Scientist: The target is a cyclophilin-like fold protein from an uncultured Cohaesibacter species, and the design is a 79-residue minibinder.

Target sequence: MNIISPGLIVLQRDIAILRKATERSSWGWLRPCLPAPSTACLRLFQIWDNQIMSAKAATRLLITVGNETVSALLDDTPSGRAFAAMMPLVLTLSDYSQTEKVADLPGQLTTDGAPRSHAASIGDITYYAPWGNLAIFYKPFPSARGLVRLGRIEGSLSPLLASGAYQAHLEIAPTNS

Starting binder: EEETIVFEYETSNPELRYAVRKGIDNNIEKLLESEEDLERYLEKLKRAFRKFFNVDVEVEEWEEGGEIRARITFRPRSQ

What is the site like?

Colleague: It includes the target's aromatic Y96, Y128, W131 and F141, along with P130 and the charged E100 and R145, on strands and loops. Every structure and outcome we discuss is computed, with no experimental confirmation.

Scientist: Each round is compared with the parent, the best design so far. The starting binder has no reliable pose, so its contacts are unknown. What does F52N, in helix 2, do to the predicted strength of the complex?

Colleague: It weakens it. No pose emerges, though losing a large hydrophobic side chain may be the cost.

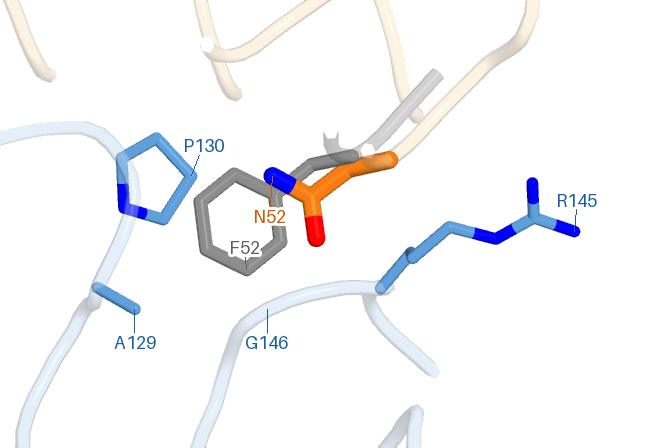
F52N is shown with target A129, P130, R145 and G146, with the old side chain gray, the new one orange and target residues blue. The close-ups each come from a single predicted structure, whose polar contacts are dashed; the discussion ignores those that don't recur across predictions.

Scientist: What verdict would you give E29L, in helix 1?

Colleague: Unfavourable; predicted binding goes down. Leucine removes a charge, but without a settled pose the cause is unclear.

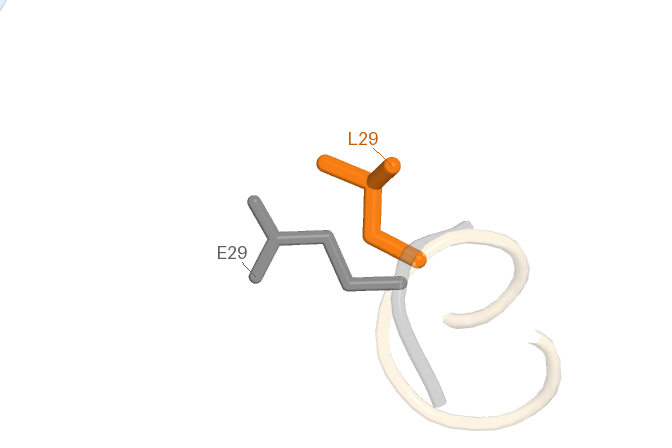
E29L is shown in an overlay, with no target residue near enough to draw.

Scientist: Is complex formation favoured or disfavoured by Y18V, in helix 1?

Colleague: Disfavoured in the prediction. Placement stays uncertain; perhaps the binder needs tyrosine's ring or hydroxyl.

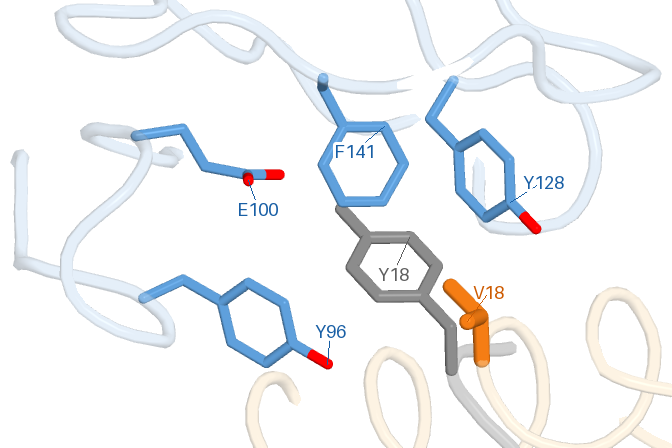
Y18V is shown with target Y96, E100, Y128 and F141.

Scientist: Would E8D, in strand 1, be a gain or a loss for predicted binding?

Colleague: Neither one, so the parent stays. The side chain shortens but keeps its charge, and the pose remains unresolved.

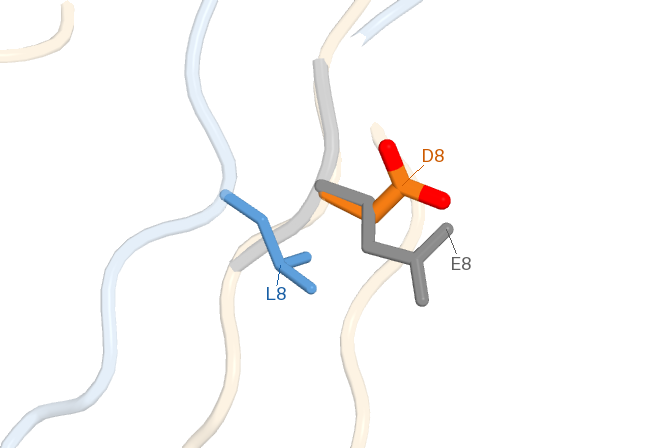
E8D is shown in an overlay with target L8.

Scientist: Is K22E+F53H, one in each helix, a gain-of-affinity pair?

Colleague: No, it reduces predicted affinity, again without a dependable pose. Either the charge reversal or the more polar ring could be responsible.

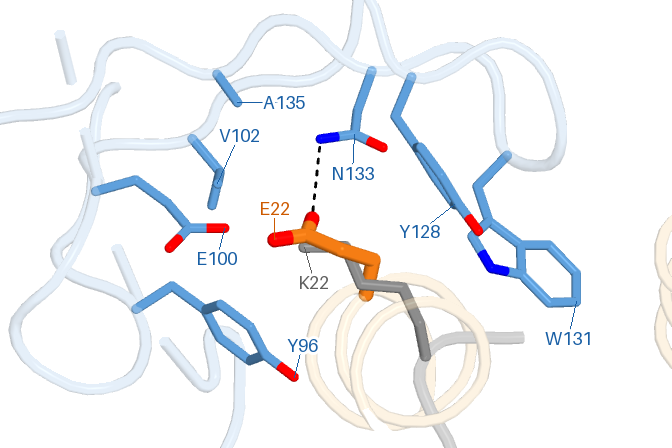
K22E is shown with target residues including Y96, E100, Y128 and W131.

Scientist: In which direction should R17W, in helix 1, shift affinity?

Colleague: Downward; affinity is expected to drop. There are no trustworthy contacts to explain why.

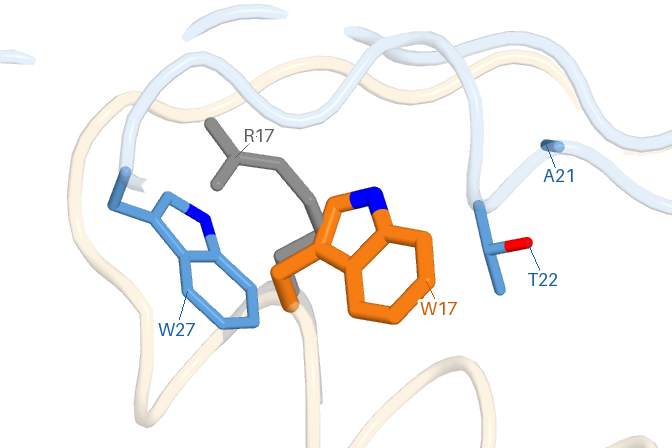
R17W is shown in an overlay with target A21, T22 and W27.

Scientist: What does S12D+I28K, in a loop and helix 1, do to the complex?

Colleague: It strengthens the modelled complex and becomes the parent. A credible pose appears, yet neither new residue consistently touches the target. The effect may be indirect, and I cannot credit either alone.

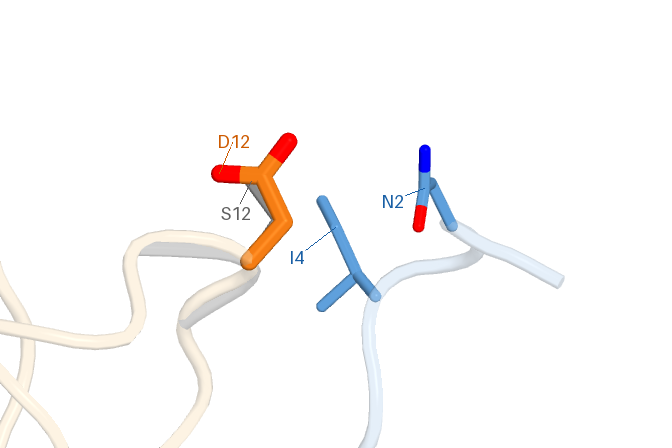
S12D is shown in an overlay with target N2 and I4.

Scientist: Binder E36, in helix 2, grazes target S25 and W27. What is your verdict on E36L?

Colleague: Unfavourable; computed binding falls and the pose becomes uncertain. Such light contacts hardly explain that.

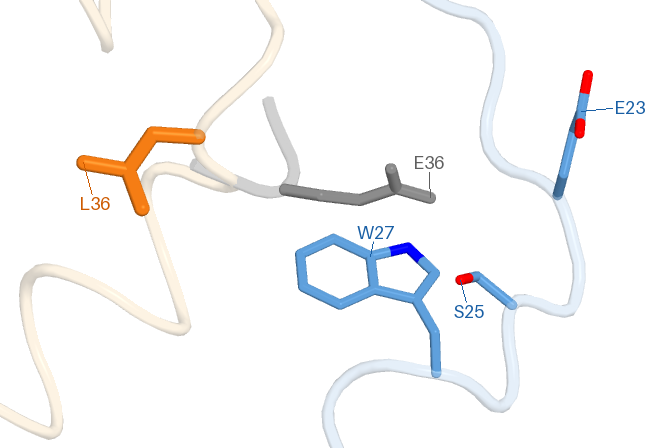
E36L is shown in an overlay with target E23, S25 and W27.

Scientist: Binder E29 has no lasting target contact in this parent. Does E29W favour or disfavour complex formation?

Colleague: It strongly disfavours it in the prediction, leaving no reliable pose. Leucine also loses here, so this position may prefer charge to hydrophobic bulk.

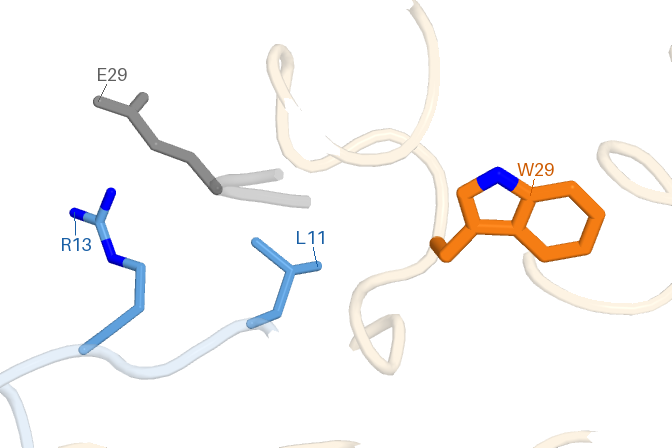
E29W is shown in an overlay with target L11 and R13.

Scientist: Binder E15, in helix 1, lies against target R145, forming a salt bridge and a hydrogen bond to its backbone. Binder Y41, in helix 2, rests on target W131. Would E15K+E29A+Y41R be a gain or a loss?

Colleague: A large predicted loss, with no settled pose. Lysine may repel target R145, and arginine may pack less well than tyrosine, but the replacements are not separated.

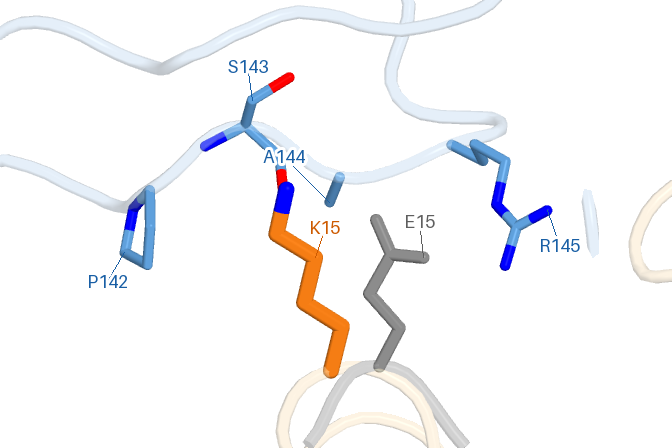
E15K is shown in an overlay with target P142, S143, A144 and R145.

Scientist: Binder A19, in helix 1, hydrogen-bonds through its backbone to target W131. Is A19S a gain-of-affinity replacement?

Colleague: Yes, predicted affinity improves, and it is carried forward. Serine keeps that bond and adds hydrogen bonds to target Y128 and W131. Its small hydroxyl probably satisfies their polar groups without crowding them.

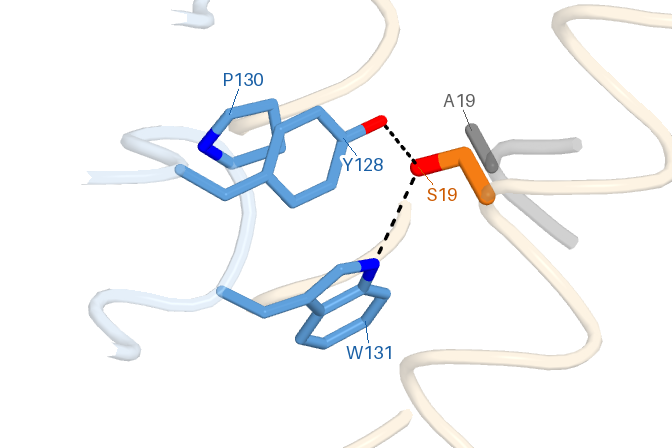
A19S is shown with target Y128, P130 and W131.

Scientist: Binder A48, in helix 2, sits against target P130. Which way does A48I shift affinity?

Colleague: Upward in the prediction, giving a new parent. The pose shifts, and isoleucine reaches both target P130 and W131, plausibly filling hydrophobic space that alanine leaves open.

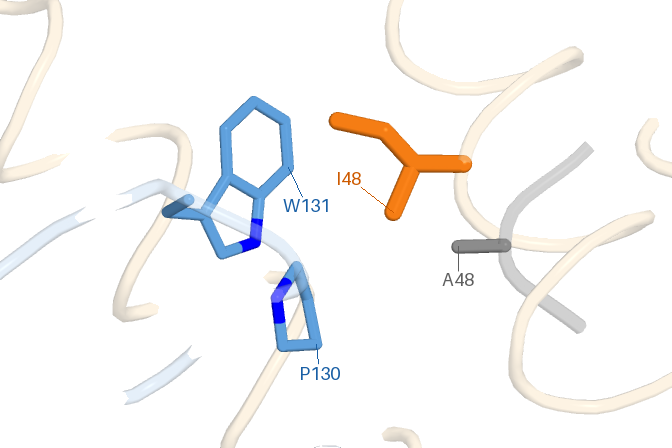
A48I is shown with target P130 and W131.

Scientist: Binder F52 nestles against target A129, P130 and G146, while binder E1, at the terminus, and R17 lack stable contacts. What does E1R+R17K+F52L do to the complex?

Colleague: It greatly weakens the modelled complex, and the pose is no longer dependable. Losing the ring is a plausible cause, consistent with F52N, though the other replacements may contribute.

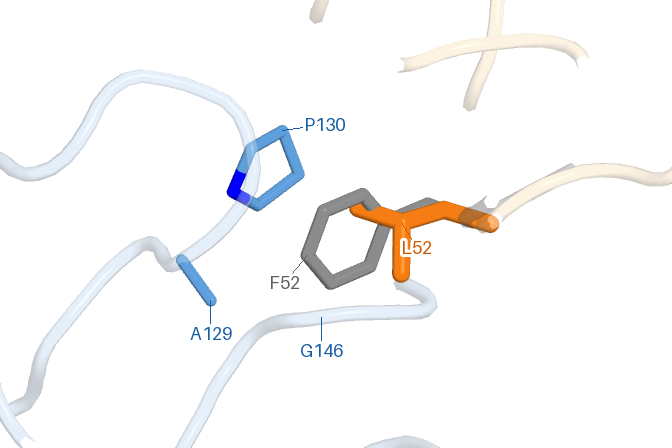
F52L is shown in an overlay with target A129, P130 and G146.

Scientist: Binder V6, in strand 1, has no regular partner on the target. Your verdict on V6T?

Colleague: Unfavourable; predicted binding goes down. The binder sits differently, with threonine brushing target I15, A16 and I17. Added polarity might disturb the binder's own packing.

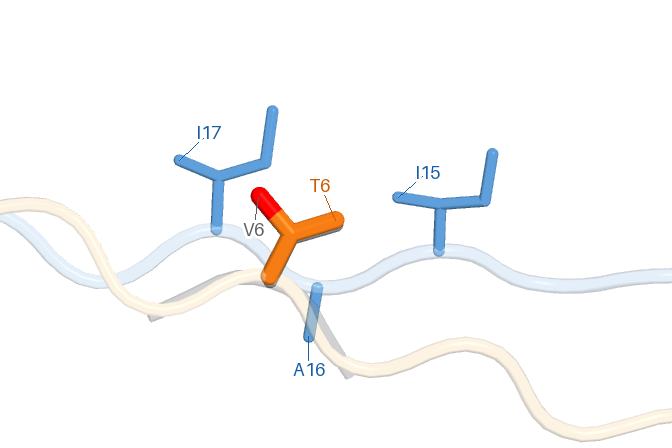
V6T is shown in an overlay with target I15, A16 and I17.

Scientist: Binder K44, in helix 2, leans on target W131. Binder E10, in a loop, and P14, in helix 1, make no persistent contact. Is complex formation favoured by E10T+P14M+K44W?

Colleague: It is predicted to be strongly disfavoured, with no clear pose. Tryptophan might crowd target W131, or losing proline might alter the helix's start.

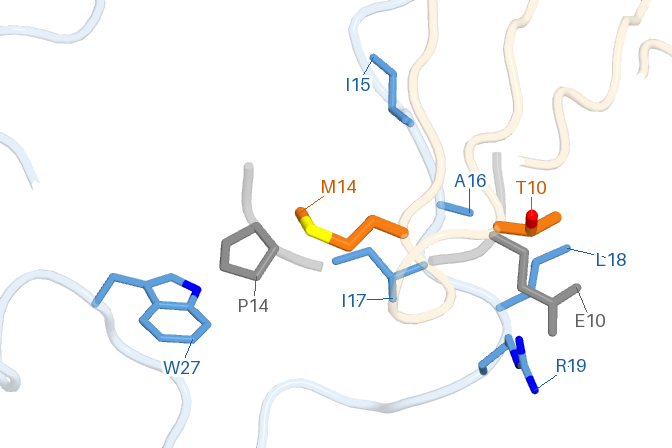
P14M and E10T are shown in an overlay with target residues including I15, L18 and W27.

Scientist: Binder K22 lies against target Y96, Y128 and W131, its backbone hydrogen-bonding to that Y96. Binder L31, in helix 1, touches target L11, while binder R47, in helix 2, has no steady partner. Would K22R+L31I+R47E be a gain or a loss?

Colleague: A predicted gain, and it becomes the parent. Arginine keeps lysine's contacts, while the other two make no lasting ones. As the pose shifts, binder N26 gains a hydrogen bond to target W131's backbone, and binder F53's backbone gains one to target R145. Those bonds may explain the gain, but no single replacement can be credited.

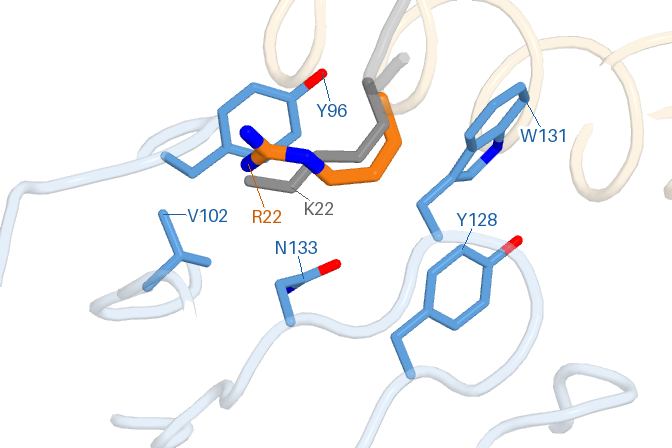
K22R is shown with target Y96, V102, Y128, W131 and N133.

Scientist: Binder E3 in a loop, I24 in helix 1 and E39 in helix 2 all lack consistent target contacts. Is E3L+I24F+E39R a gain-of-affinity combination?

Colleague: No, it reduces predicted affinity, so the parent stays. Leucine skims target L11, Q12 and R13, phenylalanine packs against target I9, and arginine finds no stable partner. These contacts do not explain the loss.

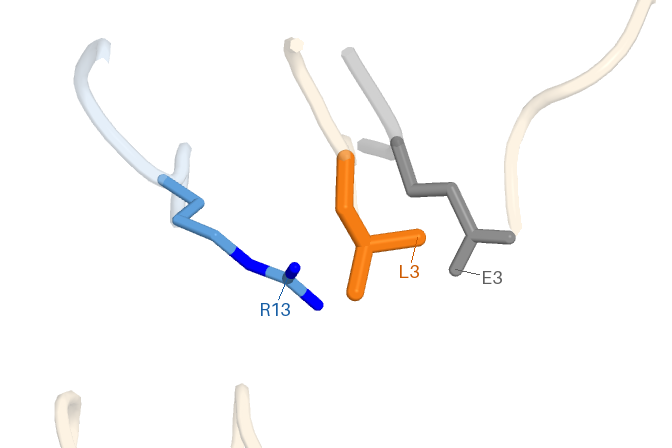
E3L is shown in an overlay with target R13.

Scientist: Which design is best overall?

Colleague: The one carrying S12D+A19S+K22R+I28K+L31I+R47E+A48I. It is predicted to bind far better than the start, with a confidently modelled interface.

Its sequence: EEETIVFEYETDNPELRYSVRRGIDNNKEKILESEEDLERYLEKLKEIFRKFFNVDVEVEEWEEGGEIRARITFRPRSQ

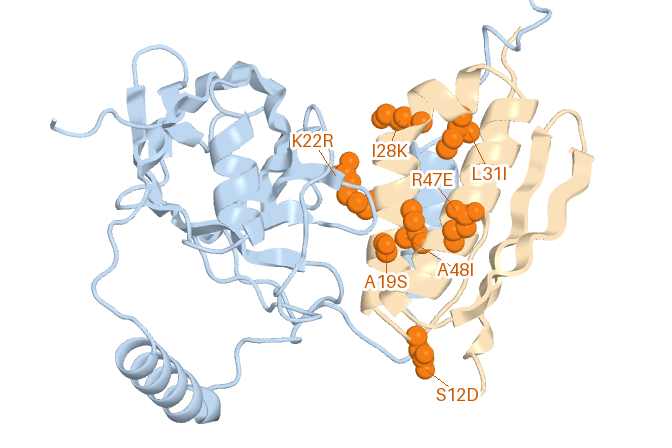
The final complex shows the target in pale blue and the binder in pale orange, with side chains that differ from the start as orange spheres.

Scientist: What does this target want from a binder?

Colleague: The predictions favour two helices covering its aromatic patch. On helix 1, they favour acidic E15 against target R145, and aromatic Y18 among target Y96, Y128 and F141, hydrogen-bonding to target E100. A small hydroxyl at binder position 19 suits target Y128 and W131, and the binder's long R22 spans both and target Y96. Polar binder D25 and N26 add hydrogen bonds.

On helix 2, Y41, K44, L45 and hydrophobic I48 gather around target W131. Binder F52 lays a ring against target P130, and binder F53 another against target R145.

The predictions argue against giving up the rings at binder positions 18 and 52, or putting hydrophobic residues at 29 and 36. Charge reversals at 15 and 22 and a bulky ring at 44 also look risky, though that evidence comes only from combined replacements.